Target, a homing endonuclease LAGLIDADG domain-containing protein from an unclassified member of the Nitrososphaerota: MLEVNKKIQPGFFCDKSILENGIEFIGFINKLGRMEGAIFNSDINLTGERKEMYMMQLRLQSSMQDDFDSELGPVSYNVTERGKSKFVSIVNFPYIVLAIMKKSKNHIAAIGKIKTAIRNFPNFNRETTVKESDLV
Starting binder, a 70-residue minibinder: MSEDEAELALNLLKYMGKEKVREKYGEDAEITEEQIAILEEAYDAFKEAPNGNELYRILQQYFEILVKTI

The site on the target centers on helical residues running from Glu49 to Phe68. Met53, Met56, Leu60 and Met64 offer nonpolar surface, while Glu49, Glu52, Arg50 and Asp67 add charge. Beside them lie the loop Lys31 to Gly33 and the C-terminal stretch from Thr128 to Val136.

The starting binder meets this surface with two segments. Its first helix sets Leu8, Leu12 and Tyr15 against the target's methionines, with Asp4 and Glu7 near target Leu32. Glu19 and Arg22 pair with target Arg50 and Glu49. Further along, binder Asn51, Asn53 and Tyr56 cover Met64 and Asp67. All structures and binding effects here are computed estimates, and none has been tested by experiment.

## Mutant 1: Tyr15Leu

Tyr15Leu, in the middle of the binder's first helix, is expected to be a stronger binder than the starting design, so Leu15 is carried forward. Both side chains touch the same target residues: Glu49, Glu52, Met53 and Met56. The contact list therefore doesn't explain the gain, though a wholly nonpolar leucine probably suits the two methionines.

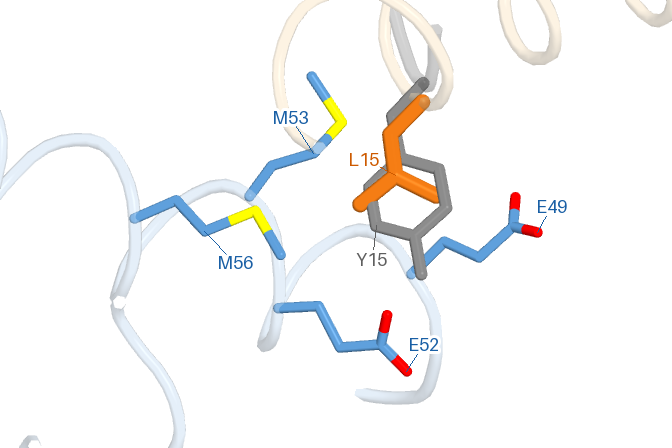
Tyr15Leu, with the old side chain in gray, the new one in orange and target residues Glu49, Glu52, Met53 and Met56 in blue. Dashes in these pictures mark polar contacts in a single prediction; the text goes by what most predictions agree on, which may be fewer bonds.

## Mutant 2: Leu15Asp and Asn53Thr

Leu15Asp joined to Asn53Thr is expected to be a far weaker binder than the best design so far, and neither change is kept. Asp15 still touches target Met53 and Met56, but now puts a negative charge near Glu49 and Glu52, which likely repels. On the third helix, Asn53 contacts Met64 and hydrogen-bonds to its backbone; Thr53 loses both, keeping only its hydrogen bonds to Asp67. The two effects can't be separated.

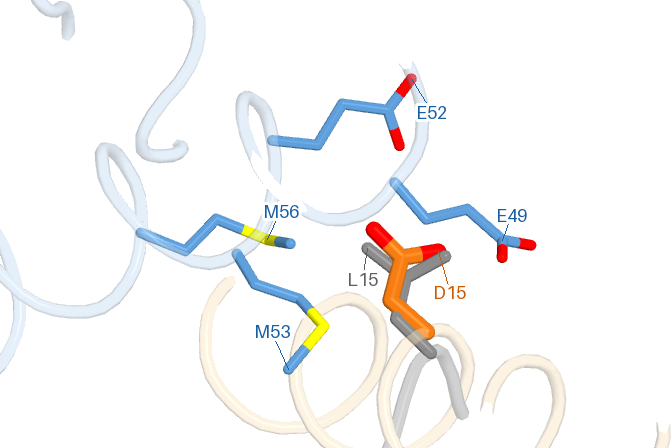
Leu15Asp beside target residues Glu49, Glu52, Met53 and Met56.

## Mutant 3: Asp4Ile

With Asp4Ile, near the start of the first helix, the mutant is expected to bind about as well as the best design so far, which stays unchanged. Asp4 touches only target Leu32, whereas Ile4 reaches Lys31, Leu32 and Leu135. The added nonpolar contact is plausible chemistry for this edge, but it brings no predicted gain here.

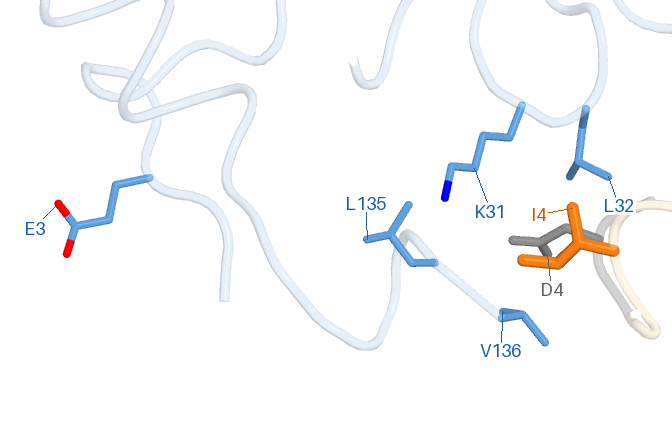
Asp4Ile with target residues Lys31, Leu32, Leu135 and Val136.

## Mutant 4: Asn11Ile and Asn53Trp

Changing Asn11 to Ile and Asn53 to Trp together is expected to give a far weaker binder, so both asparagines stay. In the best design so far, Asn11 touches target Met56, and Asn53 holds Met64 and Asp67 through contact and hydrogen bonds. The mutant has no reliably modeled arrangement, so its new contacts can't be read. Tryptophan can't replace all of asparagine's polar bonding, which may contribute.

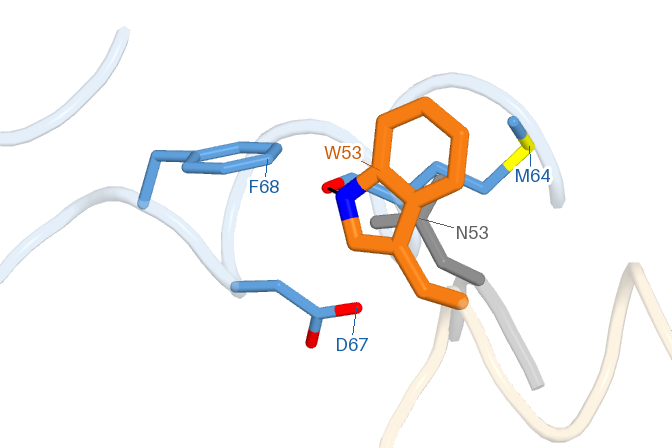
Asn53Trp near target residues Met64, Asp67 and Phe68.

## Mutant 5: Leu12Tyr

Leu12Tyr, on the first helix, is expected to match the best design so far, and Leu12 remains. Leucine touches target Met53, Met56 and Gln57. Tyrosine keeps the methionines, adds Leu60 and hydrogen-bonds to Gln57, while the binder's Leu55 loses its own contact with Leu60. Those gains and that loss may roughly cancel.

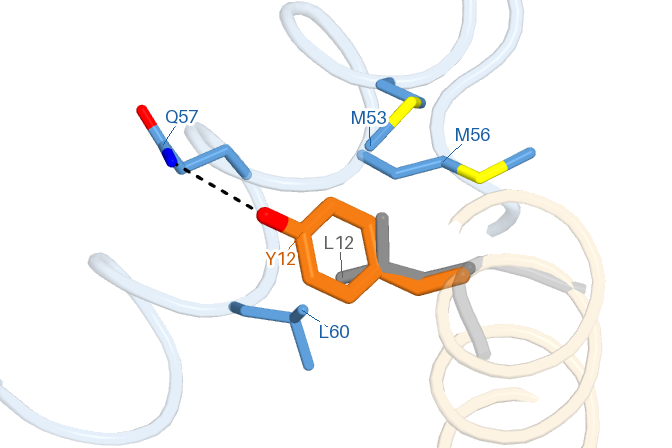
Leu12Tyr with target residues Met53, Met56, Gln57 and Leu60.

## Mutant 6: Gly52Lys and Asn53Asp

Gly52Lys with Asn53Asp is expected to be a much weaker binder, and neither change is carried forward. Before the changes, the backbones of Gly52 and Asn53 both hydrogen-bond to target Asp67, and the Asn53 side chain bonds to Asp67 and to the backbone of Met64. The model can't place the mutant with confidence. One likely problem is that Asp53 would bring a second negative charge toward Asp67, but the pair doesn't show how much each change matters.

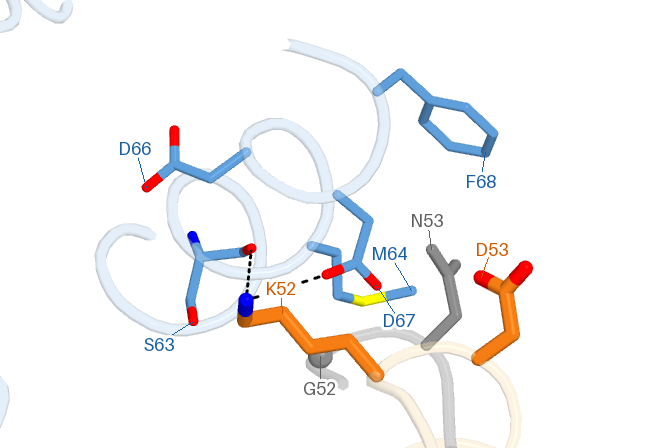
Gly52Lys and Asn53Asp near target residues Ser63, Met64, Asp67 and Phe68.

## Mutant 7: Asn11Leu

Asn11Leu alone is expected to be a weaker binder than the best design so far, so Asn11 stays. Both side chains touch target Met56. Elsewhere, the binder's Asp4 trades its contact with Leu32 for one with Lys31. These small differences don't clearly explain the drop, although leucine does give up asparagine's polarity.

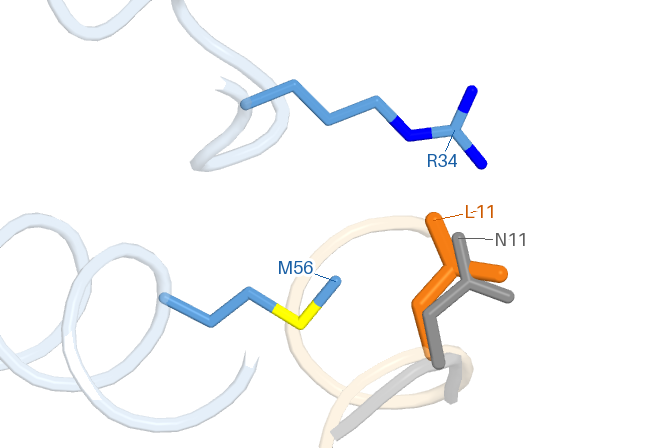
Asn11Leu with target residues Arg34 and Met56.

## Mutant 8: Met16Lys

For Met16Lys, predicted binding is about the same as before, and Met16 is retained. Either side chain makes only marginal contact with target Met53. A position this far out on the interface probably has little say in binding, even when a nonpolar residue becomes a charged one.

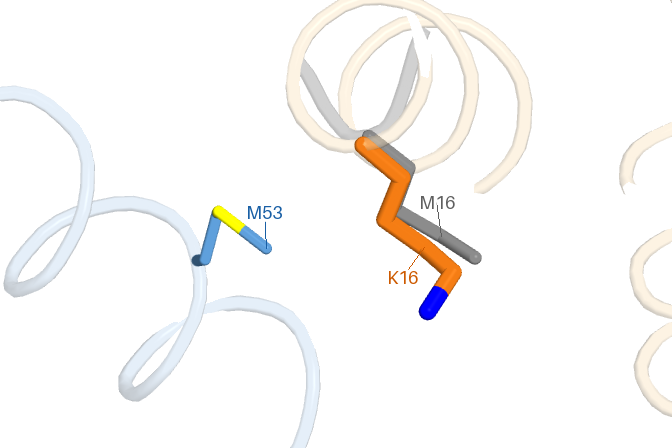
Met16Lys and target residue Met53.

## Mutant 9: Glu19Leu

Glu19Leu, further along the first helix, is expected to bind about as well as the best design so far; it isn't adopted. Glu19 forms a salt bridge with target Arg50. Leu19 gives that up and touches Glu49 and Met53 instead, while the binder's Asn11 loses contact with Met56. Nonpolar contact with Met53 may offset the lost charge pair.

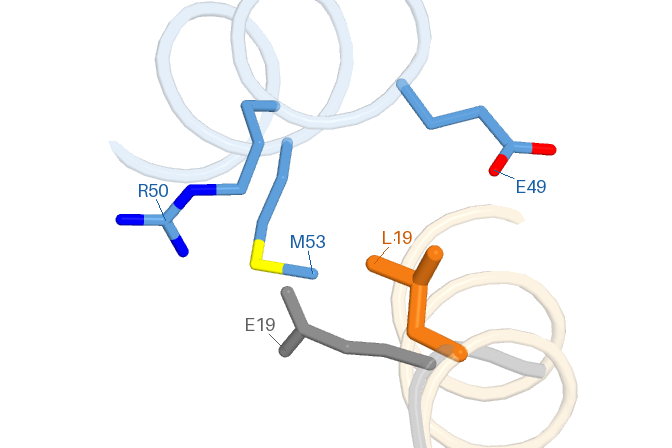
Glu19Leu with target residues Glu49, Arg50 and Met53.

## Mutant 10: Met1Leu and Tyr56Leu

Met1Leu plus Tyr56Leu is expected to be a far weaker binder, leaving the best design so far as it was. Met1 grazes target Ser63, and Leu1 has no lasting contact. On the third helix, Tyr56 and Leu56 both touch Met64. Such modest differences don't account for so large a predicted loss, though losing the aromatic ring at 56 may matter.

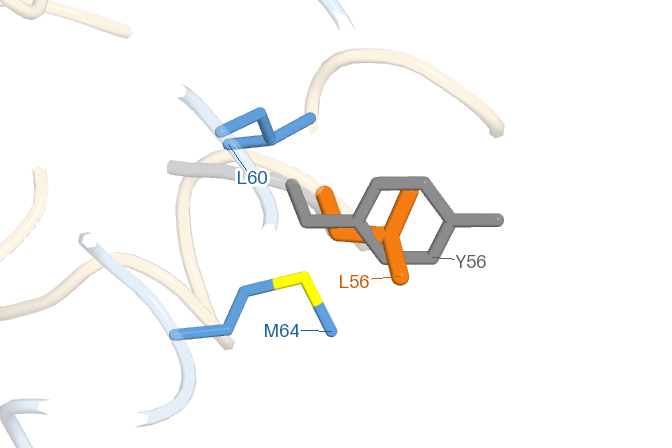
Tyr56Leu with target residues Leu60 and Met64.

## Mutant 11: Leu8Phe and Glu19Asp

Leu8Phe and Glu19Asp, both on the first helix, together are expected to make a far weaker binder, and both are dropped. Leu8 sits against target Leu32, Met56, Arg59 and Leu60, while Glu19 pairs with Arg50. No dependable pose shows what replaces these contacts. The larger phenylalanine may not fit where leucine does, but the pairing leaves this unproven.

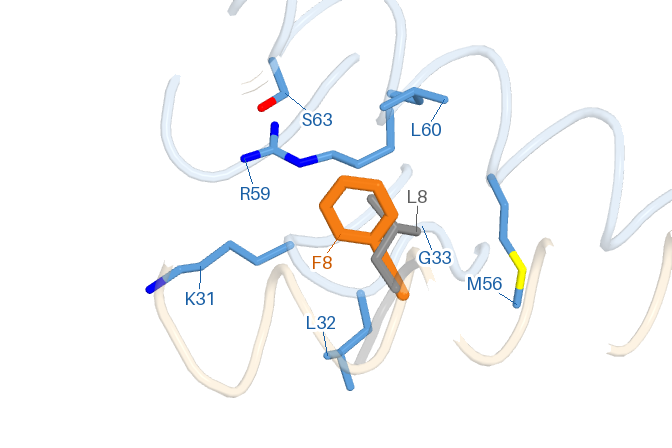
Leu8Phe among target residues Lys31, Leu32, Met56, Arg59 and Leu60.

## Mutant 12: Leu12Gly and Asn51Phe

Leu12Gly combined with Asn51Phe is expected to be a much weaker binder, so the best design so far holds. Leu12 covers target Met53, Met56 and Gln57, and Asn51, in a loop, touches Asp67. The new arrangement is too uncertain to read. Glycine has no side chain to cover the methionines, a likely part of the loss, but the share due to Phe51 is unknown.

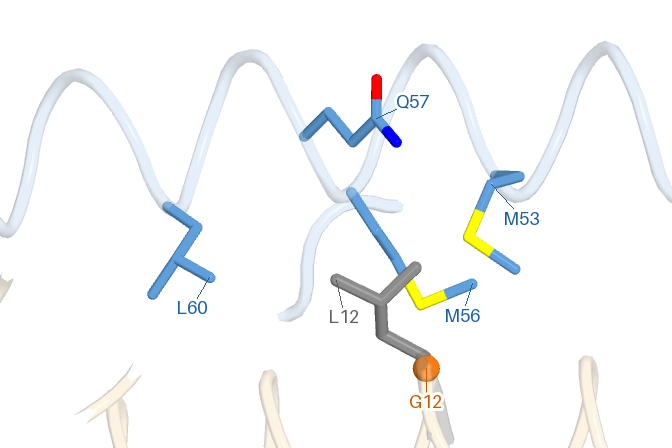
Leu12Gly with target residues Met53, Met56, Gln57 and Leu60.

## Mutant 13: Glu7Val and Ile31Leu

Glu7Val with Ile31Leu is expected to be a stronger binder, and both changes join Leu15 in the best design so far. Glu7 touches only target Leu32; Val7 reaches Leu32, Val130 and Leu135. Residue 31, in a binder loop, has no steady target contact before or after. An uncharged, nonpolar side chain probably suits this greasy patch better, though the two changes were never tested apart.

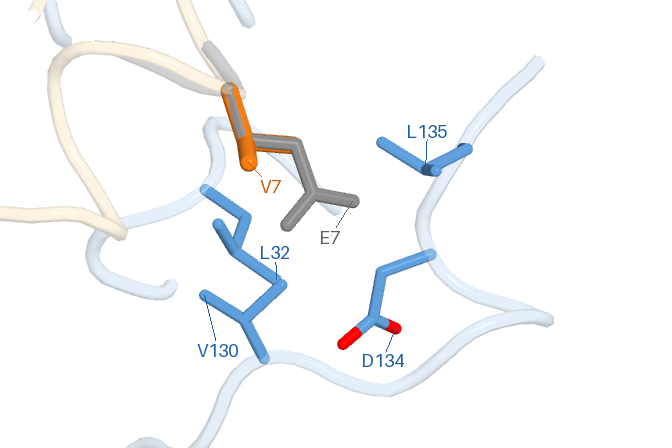
Glu7Val, with the old binder laid onto the new pose, near target residues Leu32, Val130, Asp134 and Leu135.

## Mutant 14: Asp4Tyr and Tyr56Ile

Asp4Tyr together with Tyr56Ile is expected to be a weaker binder, and neither is kept. Asp4 now touches target Lys31, Leu32 and Val130. Tyr4 adds Thr128 and Thr129, including hydrogen bonds to their backbones, and Ile56 adds Leu60 to Met64. The mutant thus gains contacts yet loses predicted strength, which the contacts can't explain.

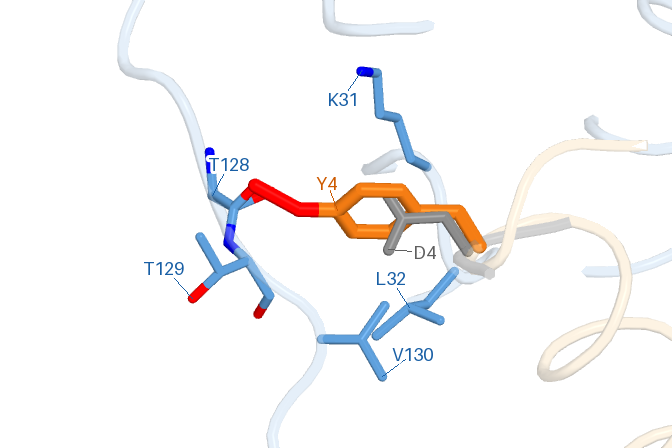
Asp4Tyr with target residues Lys31, Leu32, Thr128, Thr129 and Val130.

## Mutant 15: Met1Gly and Asp4Ile

Met1Gly and Asp4Ile together are expected to give a stronger binder, so Gly1 and Ile4 are carried forward. Met1 only grazes target Ser63, and Gly1 loses even that. Ile4 keeps Lys31, Leu32 and Val130 and adds Thr128, while the binder's Leu8 loses Leu60. Swapping a charge for a nonpolar side chain beside Leu32 and Val130 may help, but the gain belongs to the pair.

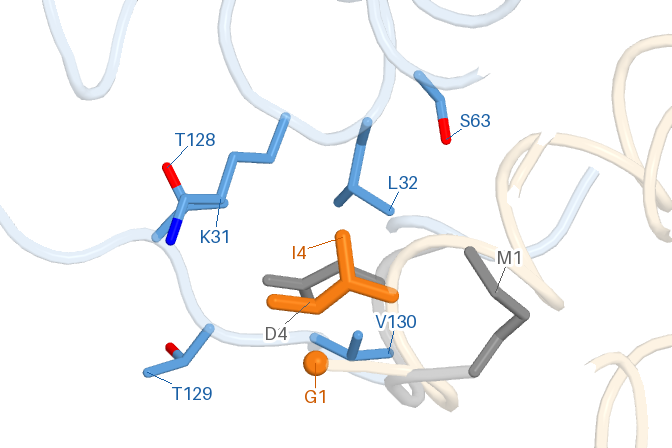
Asp4Ile and Met1Gly near target residues Lys31, Leu32, Ser63, Thr128 and Val130.

## Mutant 16: Ile4Glu and Leu12Phe

Ile4Glu with Leu12Phe is expected to be a weaker binder than the best design so far, which keeps Ile4 and Leu12. Glu4 gains a salt bridge with target Lys31 but loses Thr128. Phe12 keeps leucine's contacts and adds Leu60. The new charge pair evidently doesn't rescue the combination in the model, and which change costs more is unclear.

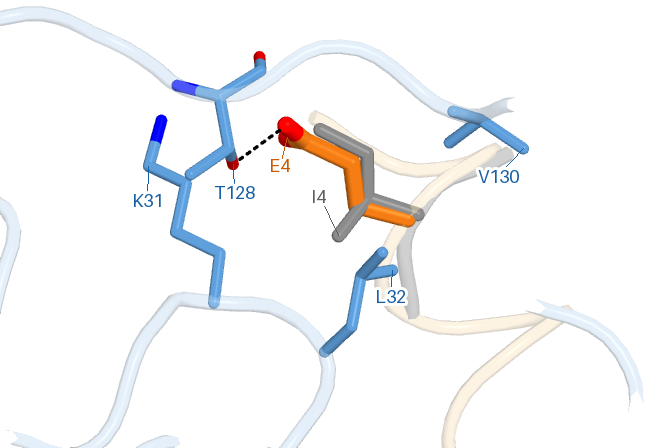
Ile4Glu with target residues Lys31, Leu32, Thr128 and Val130.

## Mutant 17: Glu3Leu and Asn51Ala

Glu3Leu plus Asn51Ala is expected to be a far weaker binder, and both original residues stay. Glu3 touches target Val130, and Asn51 touches Asp67. The mutant's pose is not trustworthy enough to show what follows. Alanine is smaller and can't offer asparagine's polar group near Asp67, which may contribute.

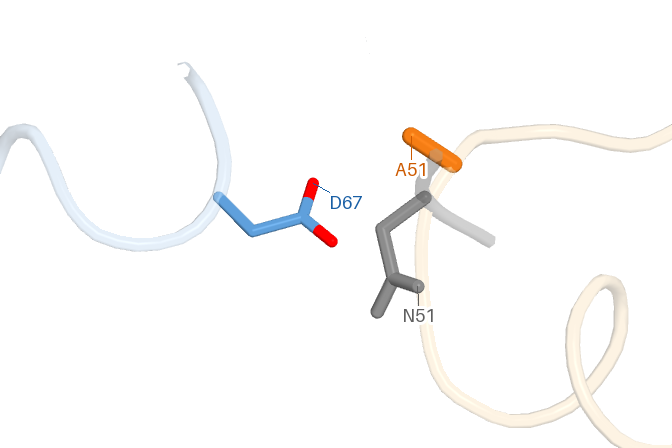
Asn51Ala, with the mutant laid onto the earlier design's pose, near target residue Asp67.

## Mutant 18: Lys14Ala and Lys18Arg

Lys14Ala with Lys18Arg is expected to bind about as well as the best design so far, and neither change is adopted. Lys14 touches target Val136 and hydrogen-bonds to its backbone; Ala14 keeps only the touch. Lys18 and Arg18 both make marginal contact with Glu49 and Val136. That hydrogen bond, at an exposed chain end, seems to add little.

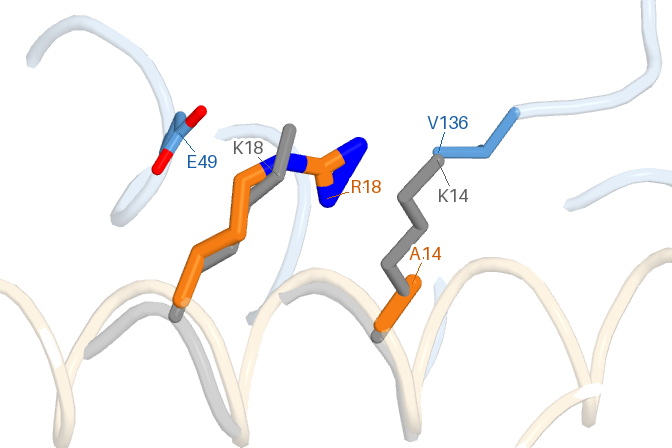
Lys14Ala and Lys18Arg with target residues Glu49 and Val136.

## The final design

The overall best is the design from mutant 15, carrying Gly1, Ile4, Val7, Leu15 and Leu31. It is expected to be a far stronger binder than the starting design.

Final binder: GSEIEAVLALNLLKLMGKEKVREKYGEDAELTEEQIAILEEAYDAFKEAPNGNELYRILQQYFEILVKTI

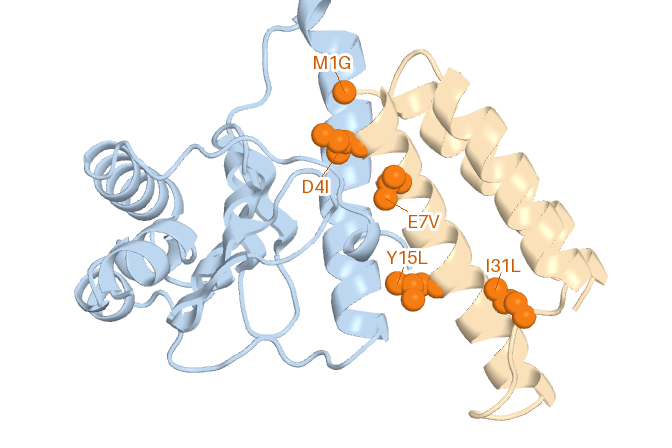
The whole final complex, with the target in pale blue, the binder in pale orange and side chains that differ from the start as orange spheres.

## What this target wants from a binder

The predictions favor a nonpolar stripe along the binder's first helix. Leucine at 15 suits target Met53 and Met56, and a negative charge there, close to Glu49 and Glu52, is best avoided. Position 12 accepts leucine or tyrosine; glycine appears only in a much weaker pair. Leucine at 8 is the safe choice, its one replacement having been tested alongside another change.

Near Leu32 and Val130, small nonpolar side chains at 4 and 7 are favored, though isoleucine at 4 is neutral alone and both gains came from pairs. Asparagine at 11 is better kept than leucine; in the final model its side chain hydrogen-bonds to the backbones of Asp134 and Val136.

Around Met64 and Asp67, the predictions favor keeping Asn51, Gly52, Asn53 and Tyr56. Every replacement there lowered predicted binding, but always in company, so no single residue is proven essential. Positions 16 and 19 look more forgiving, as do 14 and 18 together: even the salt bridge from Glu19 to Arg50 can be traded for nonpolar contact. More contacts alone don't guarantee a better predicted binder.